# Reading a minibinder interface, swap by swap

The target is a bacterial VOC domain-containing protein: MSLPVKDLDRSVRFFTGLGFAFSAQLTDDRATAMVVNDDAFVMLLVEDFFTTFTGKPVPTPDEVVIGLSAGSPAEVDDLVQRALASGGSTSQDPIADGPMYGWSFRDPDGHHWELIHMDLPVG

The starting minibinder: QLELSPSVDPDGASVFEFDIRVSLRADEKDKARKLRKILREAIALAIAIAAELSGQPAKDAAFVAYRERDGDDEYTIVIEVFFKRR

Predicted complex (target, then binder):
């Protein structure tokens, strides 16, 4: 999965503030890889490289939504609070709906992120 | 339409990918709300399937999901479900 960003260093600082790490092997002046877990990355690409790499125009931020799991409602809240402290924003209140607890933020490029805890029965 | 494409890590796979195509005709302000509900339901289903296929508890699942707009009423949702490798 790839996201276009206007300023790679700004995005790295933002997501580092949330506690995410980046792969040194997958980083150069045009791109980096945010580690979601050992086997999953979100690629951040400067906009002109995004266009070249994907062959598509840069989408408006509202055309993309990214969802990330969290291990608890407290973790959801902590991540959104870190996003606000690091220069992100939010325009929504947390949502609790049955087994789901979620809250959202926008990153510095305006992408919408949803942090989601799913309290699923183990059977 | 649900398409299951499990990825196998050479050390033993715990990553499952689901591609979902959605056609949704609604007013633009209603689309965001409806797509969020569809995403939530798709995530719950993806976790249940991945837990069954892996033999691991659903509560141990983590995921990344994204939604991309492919056309006026066409969307792609991709969900990756992970379990810790060790």
């Amino acid at each position: 999965m790839s996201l276009p960003v206007k300023d790679l260093d700004r995005s790295v600082r933002f997501f580092t503030g949330l506690g995410f790490a980046f792969s040194a092997q997958l980083t150069d002046d045009r791109a980096t890889a945010m580690v979601v877990n050992d086997d999953a990355f979100v690629m951040l690409l400067v906009e002109d490289f995004f266009t070249t790499f994907t062959g598509k125009p840069v989408p408006t931020p509202d055309e993309v939504v990214i969802g990330l799991s969290a291990g608890s409602p407290a973790e959801v809240d902590d991540l959104v609070q870190r996003a606000l402290a690091s220069g992100g924003s939010t325009s929504q209140d947390p949502i609790a709906d049955g087994p789901m607890y979620g809250w959202s933020f926008r990153d510095p490029d305006g992408h919408h992120w949803e942090l989601i805890h799913m309290d699923l029965p183990v059977g | 339409q649900l398409e299951l494409s499990p990825s196998v890590d050479p050390d033993g796979a715990s990553v499952f990918e689901f591609d979902i195509r959605v056609s949704l005709r609604a007013d633009e302000k209603d689309k965001a709300r409806k797509l969020r509900k569809i995403l939530r339901e798709a995530i719950a289903l993806a976790i249940a399937i991945a837990a069954e296929l892996s033999g691991q508890p659903a509560k141990d699942a983590a995921f990344v999901a994204y939604r991309e707009r492919d056309g006026d009423d066409e969307y792609t949702i991709v969900i990756e479900v992970f379990f810790k490798r060790r």

All structures and binding outcomes here are computed predictions, not laboratory measurements.

## 1. Positions 9, 57 and 63

The starting binder, our first template, receives Asp9His, Pro57Phe and Phe63Thr. Asp9 lies near the target's like-charged Asp39, and Pro57 makes no lasting contact. Phe63, on the binder's second strand, packs against the target's Leu68, Ser69 and Ile116 and hydrogen-bonds to Ser69. How does predicted affinity change?

Result: It falls sharply, and no reliable pose emerges. Losing the large hydrophobic ring is a plausible cause, though the swaps cannot be separated.

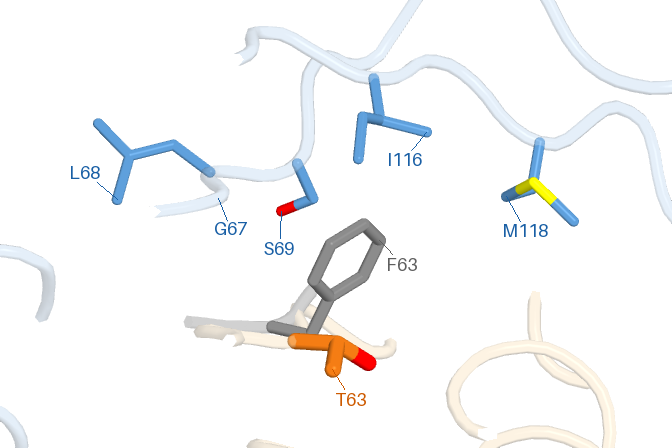
Phe63Thr laid onto the earlier pose near the target's Leu68, Ser69 and Ile116, with the old side chain gray, the new one orange and target residues blue. Dashes in these pictures mark polar contacts in a single prediction; the description keeps to bonds found in a majority of the models.

## 2. Positions 68, 69, 80 and 82

This step makes Glu68Leu, Arg69Leu, Glu80Ala and Phe82Tyr. Glu68 and Arg69 graze the target's Glu63, Glu80 has no regular partner, and third-strand Phe82 rests on the target's Asn37 and Ala40. Would predicted binding remain the same?

Result: Yes, roughly, and the template stays. Leu68 meets the target's Val64, Leu69 pairs backbones with its Glu63, and Tyr82 keeps the old ring's partners. Added contact need not bring a gain.

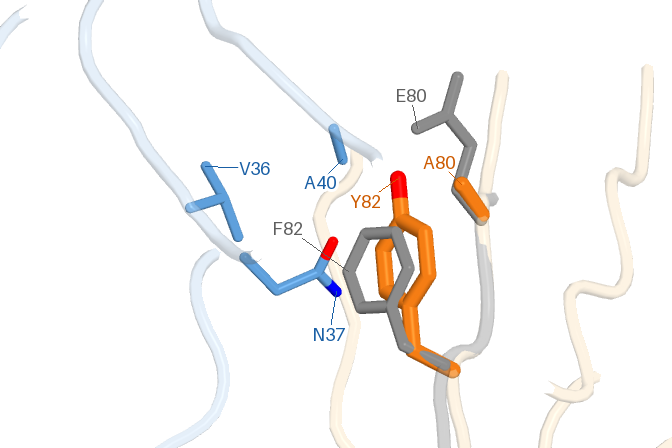
Phe82Tyr and Glu80Ala, with the target's Val36, Asn37 and Ala40.

## 3. Position 65

Ala65Val changes a second-strand residue whose backbone hydrogen-bonds to the target's Gly67. Does predicted binding go down?

Result: No, it goes up, and Val65 enters the template. The backbone bond is unchanged, so contacts do not explain the gain. Valine favors strand geometry more than alanine and may steady the pairing.

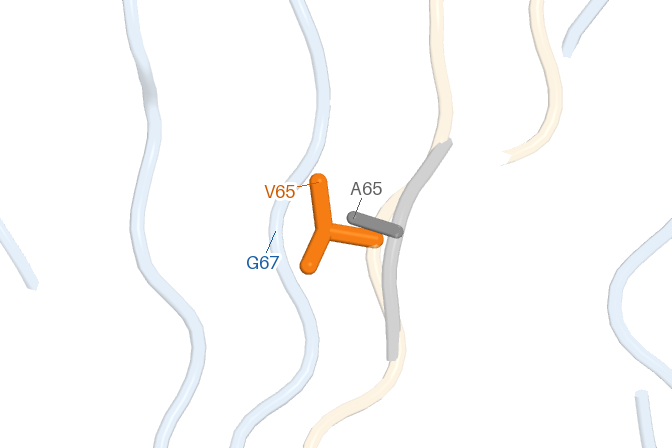
Ala65Val beside the target's Gly67.

## 4. Positions 4, 27, 69 and 72

Leu4Val, Asp27Gly and Asp72Pro alter loop residues without lasting target contacts. Arg69Leu replaces a residue that now packs and pairs backbones with the target's Glu63. What happens to predicted affinity?

Result: It holds about steady, so the template stands. Leu69 preserves both interactions, suggesting that neither needs a positive charge.

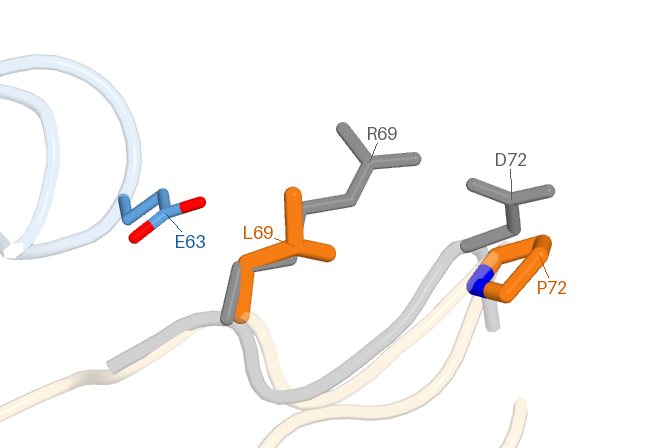
Arg69Leu and Asp72Pro, with the target's Glu63.

## 5. Positions 4, 36, 63 and 67

The swaps are Leu4Met, Arg36Lys, Phe63Trp and Arg67Tyr. Helical Arg36 lies against the target's Ile95 and Met100, Phe63 against its Ser69, Ile116 and Met118, and Arg67 pairs with its Val65. Leu4 has no partner. Would predicted binding be unchanged?

Result: No, it decreases greatly. Lys36 trades its packing for a hydrogen bond to the target's Gln92, while Tyr67 stays paired. Trp63 and the binder's Ile43 both lose the target's Met118, so poorer hydrophobic fit may contribute.

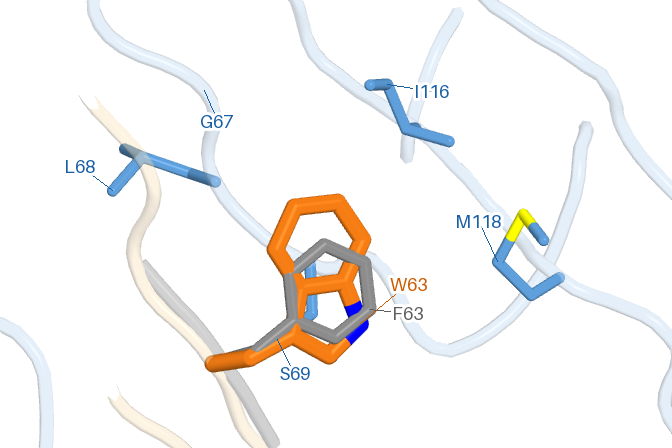
Phe63Trp, with the target's Ser69, Ile116 and Met118.

## 6. Positions 63, 65, 82 and 84

Next come Phe63Leu, Val65Ile, Phe82Tyr and Lys84Leu. Phe63 and Val65 bond to the target's Ser69 and Gly67, Phe82 covers its Asn37 and Ala40, and Lys84 makes no steady contact. Does predicted binding weaken?

Result: Yes, greatly, and the pose becomes uncertain. Tyr82 was tolerated in step 2, so suspicion falls more on the other swaps, especially the lost ring at 63.

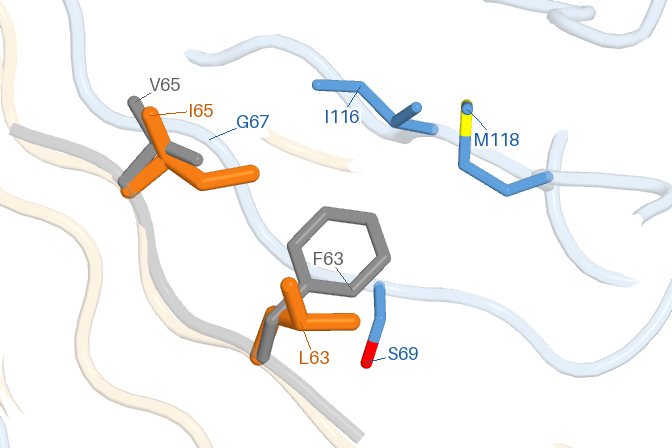
Phe63Leu and Val65Ile laid onto the earlier pose, with the target's Gly67, Ser69, Ile116 and Met118.

## 7. Positions 4, 44, 63 and 82

Here we have Leu4Met, Ala44Leu, Phe63Met and Phe82Ala. Helical Ala44 only brushes the target's Met118 and Leu120; the others have the contacts just described. How does predicted affinity respond?

Result: It falls. Leu44 reaches the target's Pro99 and Met118, but Met63 loses Met118 and Ala82 barely reaches its partners. Flexible methionine may replace the ring only in part.

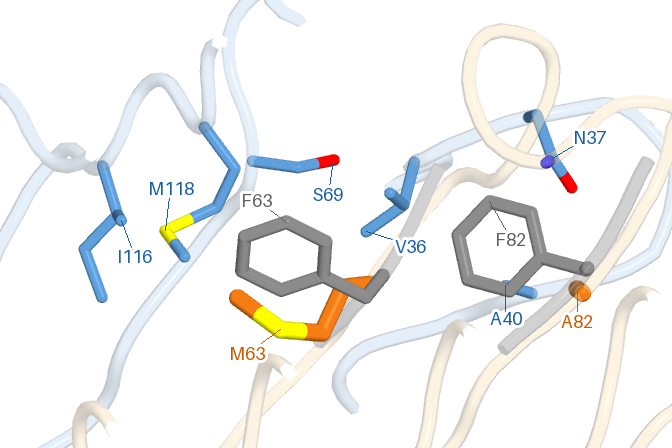
Phe63Met and Phe82Ala, with the target's Asn37, Ala40, Ile116 and Met118.

## 8. Positions 14, 37 and 68

Consider Ser14Arg, Lys37Glu and Glu68Ile. Ser14 and Lys37 have no lasting partners, while Glu68 skims the target's Lys56, Pro59, Glu63 and Val64. Would predicted binding stay the same?

Result: No, it increases, and all three join the template. Arg14 makes no steady contact, Glu37 grazes the target's Asp97, and Ile68 grazes its Glu63 and Val64. These light contacts do not explain the gain.

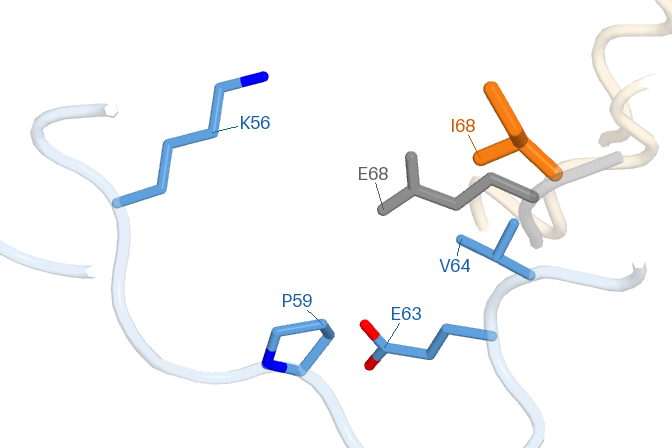
Glu68Ile, with the target's Lys56, Pro59, Glu63 and Val64.

## 9. Positions 47, 63 and 66

This step combines Ile47Met, Phe63Ile and Tyr66Ala. Helical Ile47 touches the target's Leu120, Phe63 its Ser69, Ile116 and Met118, and Tyr66 its Met1 and Ile66. Does predicted binding drop?

Result: Yes, steeply, and the binder shifts. Met47 adds the target's Met118 and Ala66 makes only faint contact. Ile63 loses the target's Ile116 and Met118 and the backbone pairing with Ser69, which may unseat the strand.

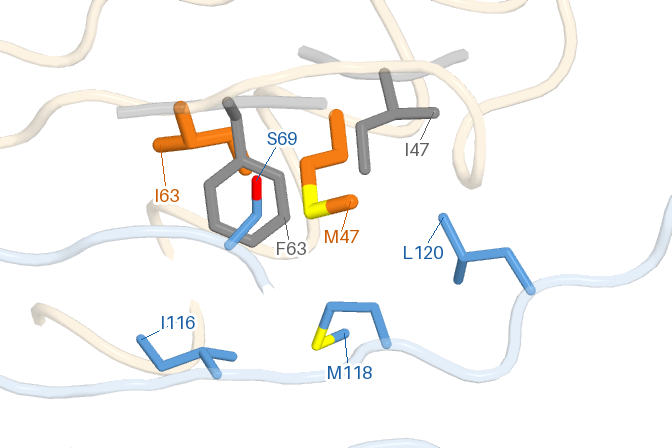
Phe63Ile and Ile47Met, with the target's Ser69, Ile116, Met118 and Leu120.

## 10. Positions 40, 69 and 82

Take Arg40Lys, Arg69Gln and Phe82Trp. Helical Arg40 forms a salt bridge with the target's Asp97 and lies along its Pro99 and Met100. Arg69 pairs with the target's Glu63, and Phe82 meets its Asn37 and Ala40. Which way does predicted affinity move?

Result: It holds about steady, leaving the template unchanged. Gln69 stays paired, and Trp82 meets the target's Val36 and Asn37. Lys40 retains arginine's contacts, probably because it also carries a positive charge on a long chain.

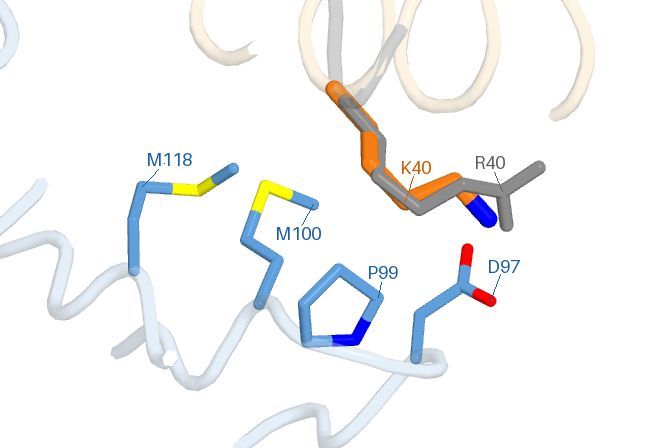
Arg40Lys, with the target's Asp97, Pro99 and Met100.

## 11. Positions 47, 63, 64 and 65

Now come Ile47Val, Phe63Thr, Val64Asp and Val65Phe. The binder's Val64 packs against the target's Val36 and Leu68, between the backbone bonds of Phe63 and Val65. Ile47 touches the target's Leu120. Would predicted binding be preserved?

Result: No, it decreases greatly. Val47 keeps its partner and Phe65 gains packing, including on the target's Glu114 and Ile116. However, Thr63 retains only hydrogen bonds, and Asp64 puts a charge against the target's Leu68. Backbone pairing alone seems insufficient.

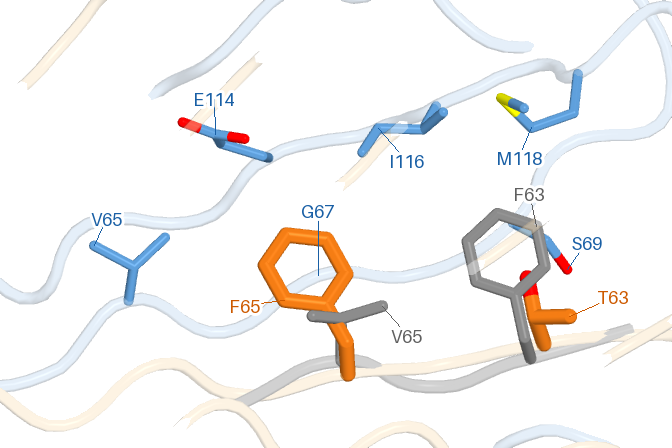
Phe63Thr and Val65Phe, with the target's Gly67, Ser69, Glu114 and Ile116.

## 12. Positions 36, 37, 47 and 67

The swaps are Arg36Asn, Glu37Lys, Ile47Trp and Arg67Phe. Arg36 and Arg67 now form salt bridges with the target's Asp97 and Glu114, respectively. Glu37 grazes that Asp97, and Ile47 meets the target's Leu120. Does predicted binding go down?

Result: Yes, a long way. Asn36 and Lys37 lack steady contacts, Trp47 moves to the target's Met118, and Phe67 keeps its backbone pairing but cannot form a salt bridge. Losing charge partners for the target's acids probably contributes.

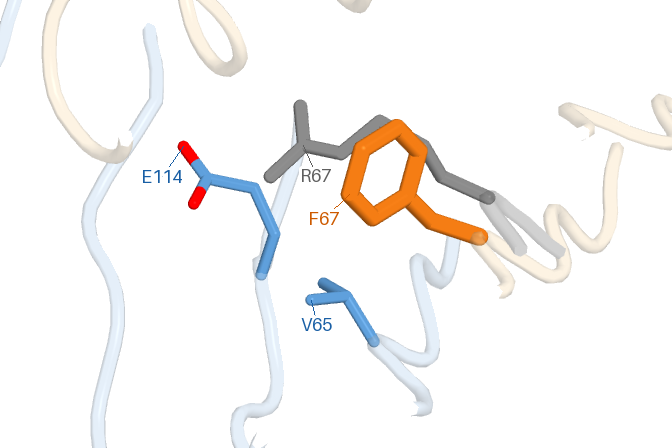
Arg67Phe, with the target's Val65 and Glu114.

## 13. Position 68

Ile68Leu rearranges a side chain that lightly touches the target's Glu63 and Val64. How does predicted affinity change?

Result: It stays about level, and Ile68 remains. Leu68 packs against the target's Glu63, but this site appears indifferent to where the chain branches.

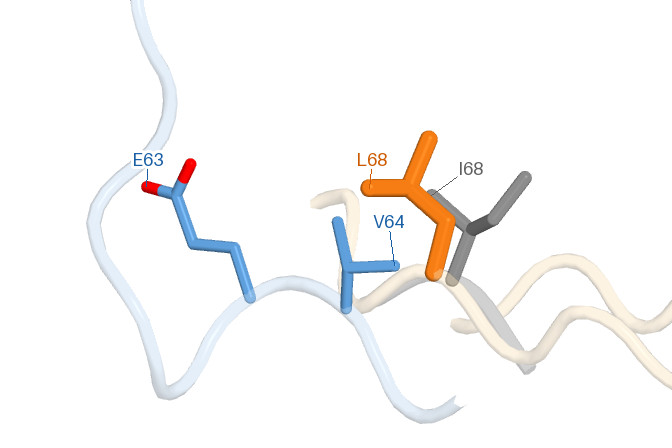
Ile68Leu beside the target's Glu63 and Val64.

## 14. Position 66

Tyr66Trp enlarges a ring resting on the target's Met1 and Ile66. With this as the only difference, would predicted binding remain the same?

Result: Yes, approximately, so the template stands. Trp66 additionally reaches the target's Leu3, Val42 and Val64, yet extra bulk here seems to buy nothing.

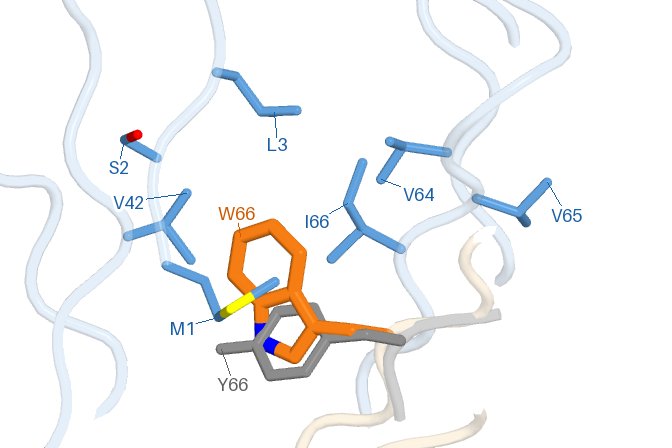
Tyr66Trp, with the target's Met1, Leu3, Val42, Val64 and Ile66.

## 15. Positions 13, 36, 40 and 68

This step makes Ala13Lys, Arg36Val, Arg40Phe and Ile68Tyr. Both arginines form salt bridges with the target's Asp97. Ala13 brushes the target's Asp39, and Ile68 its Glu63 and Val64. Does predicted binding decline?

Result: Yes, it does. Lys13 finds no partner, and Tyr68 meets the target's Val64. Val36 barely reaches the target's Met100, while Phe40 covers its Pro99, Met100 and Met118. Hydrophobic packing apparently cannot replace the bridges to Asp97.

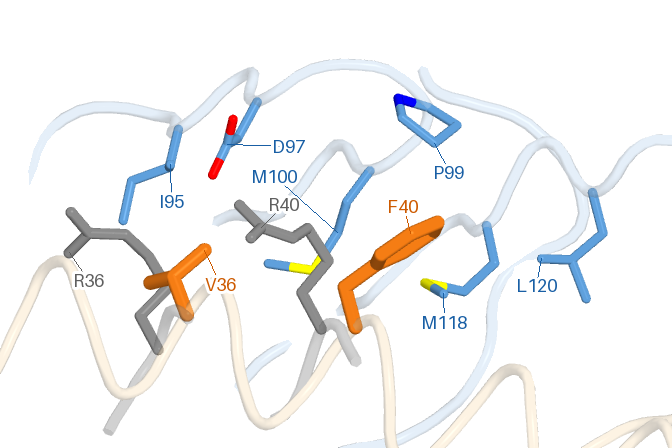
Arg40Phe and Arg36Val, with the target's Asp97, Pro99, Met100 and Met118.

## 16. Positions 36, 63 and 82

Arg36Ala, Phe63Gly and Phe82Trp alter residues facing the target's Asp97, Ile116 and Asn37, respectively. What becomes of predicted affinity?

Result: It falls sharply, with no dependable pose. Trp82 was tolerated in step 10, so the likelier causes are the lost arginine and the glycine, which has no side chain and tends to loosen strands.

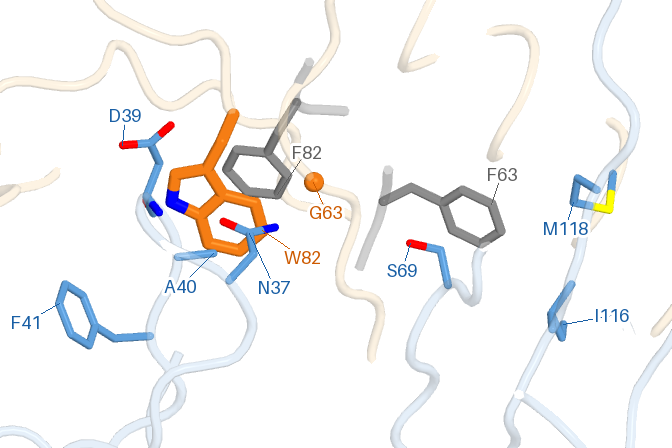
Phe63Gly and Phe82Trp, with the target's Asn37, Ala40, Ser69, Ile116 and Met118.

## 17. Positions 13, 49, 66 and 82

Consider Ala13Pro, Ile49Glu, Tyr66Ala and Phe82Ser. Ala13 grazes the target's Asp39, and Ile49 has no steady partner. Tyr66 covers the target's Met1 and Ile66, and Phe82 its Asn37 and Ala40. Would predicted binding hold level?

Result: No, it increases, and all four enter the template. Pro13 and Glu49 make no lasting contact, while Ser82 hydrogen-bonds to the target's Asn37. Ala66 still meets the target's Met1, now joined by the binder's Val64 and Val78. Smaller side chains may allow closer seating, though no swap earns credit alone. Ala66 also appeared in step 9, which points that loss toward its companions.

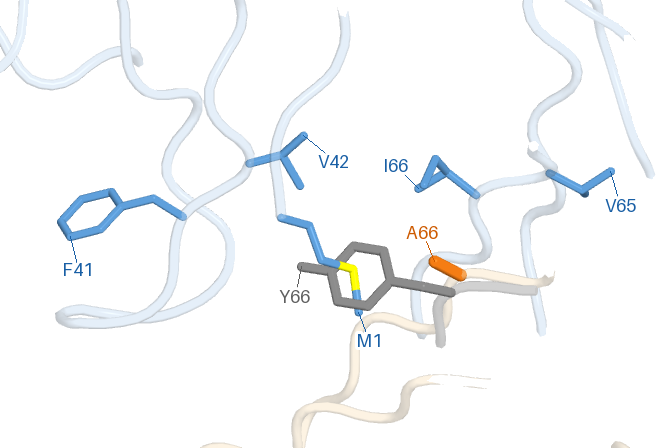
Tyr66Ala, with the target's Met1, Val42 and Ile66.

## 18. Position 79

Ile79Arg changes a third-strand residue that only just touches the target's Met1. Does predicted binding go down?

Result: Yes, greatly. Arg79 finds no target partner, the pose shifts, and the binder's Val64 and Val78 lose the target's Met1. Isoleucine may support the binder's own core, where a charge would be disruptive.

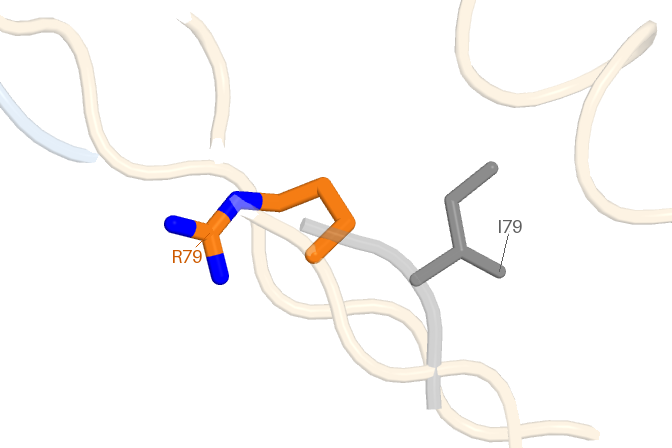
Ile79Arg, with no target residue close enough to be drawn.

## The final design and what this target wants

The best design comes from step 17 and carries the swaps of steps 3, 8 and 17: QLELSPSVDPDGPRVFEFDIRVSLRADEKDKARKLREILREAIALAIAEAAELSGQPAKDAAFVVARIRDGDDEYTIVIEVSFKRR

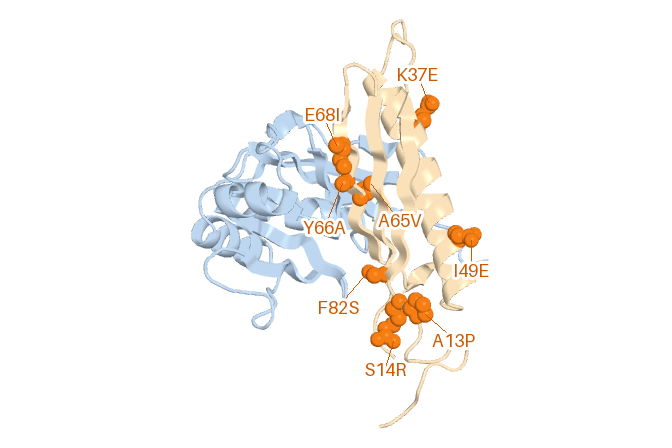
The final complex, with the target pale blue, the binder pale orange and side chains that differ from the start as orange spheres.

Its modelled interface is confident, and its predicted binding is far better than the starting design's.

The predictions favor a binder strand whose residues 63, 65, 67 and 69 pair backbones with the target's Ser69, Gly67, Val65 and Glu63. They favor phenylalanine at 63, against the target's Ile116 and Met118: every variant replacing it fares worse, although each carries other swaps. Valine suits 65, the only gain isolated to one swap, and hydrophobic Val64 fits the target's Val36, Val42 and Leu68.

Around that strand, the predictions favor long positive side chains facing the target's acids: arginine or lysine at 40 for Asp97, Arg67 for Glu114, and Arg14 and Arg85 for Asp39. They also favor keeping Arg36 beside the target's Ile95, and Ile43 and Ile47 on its Met118 and Leu120. Small Ala66 and hydrogen-bonding Ser82 do well together, while 68 and 69 tolerate some variety.

The predictions argue against stripping the positive charges, placing a charge at 64 or 79, and adding bulk merely to touch more of the target.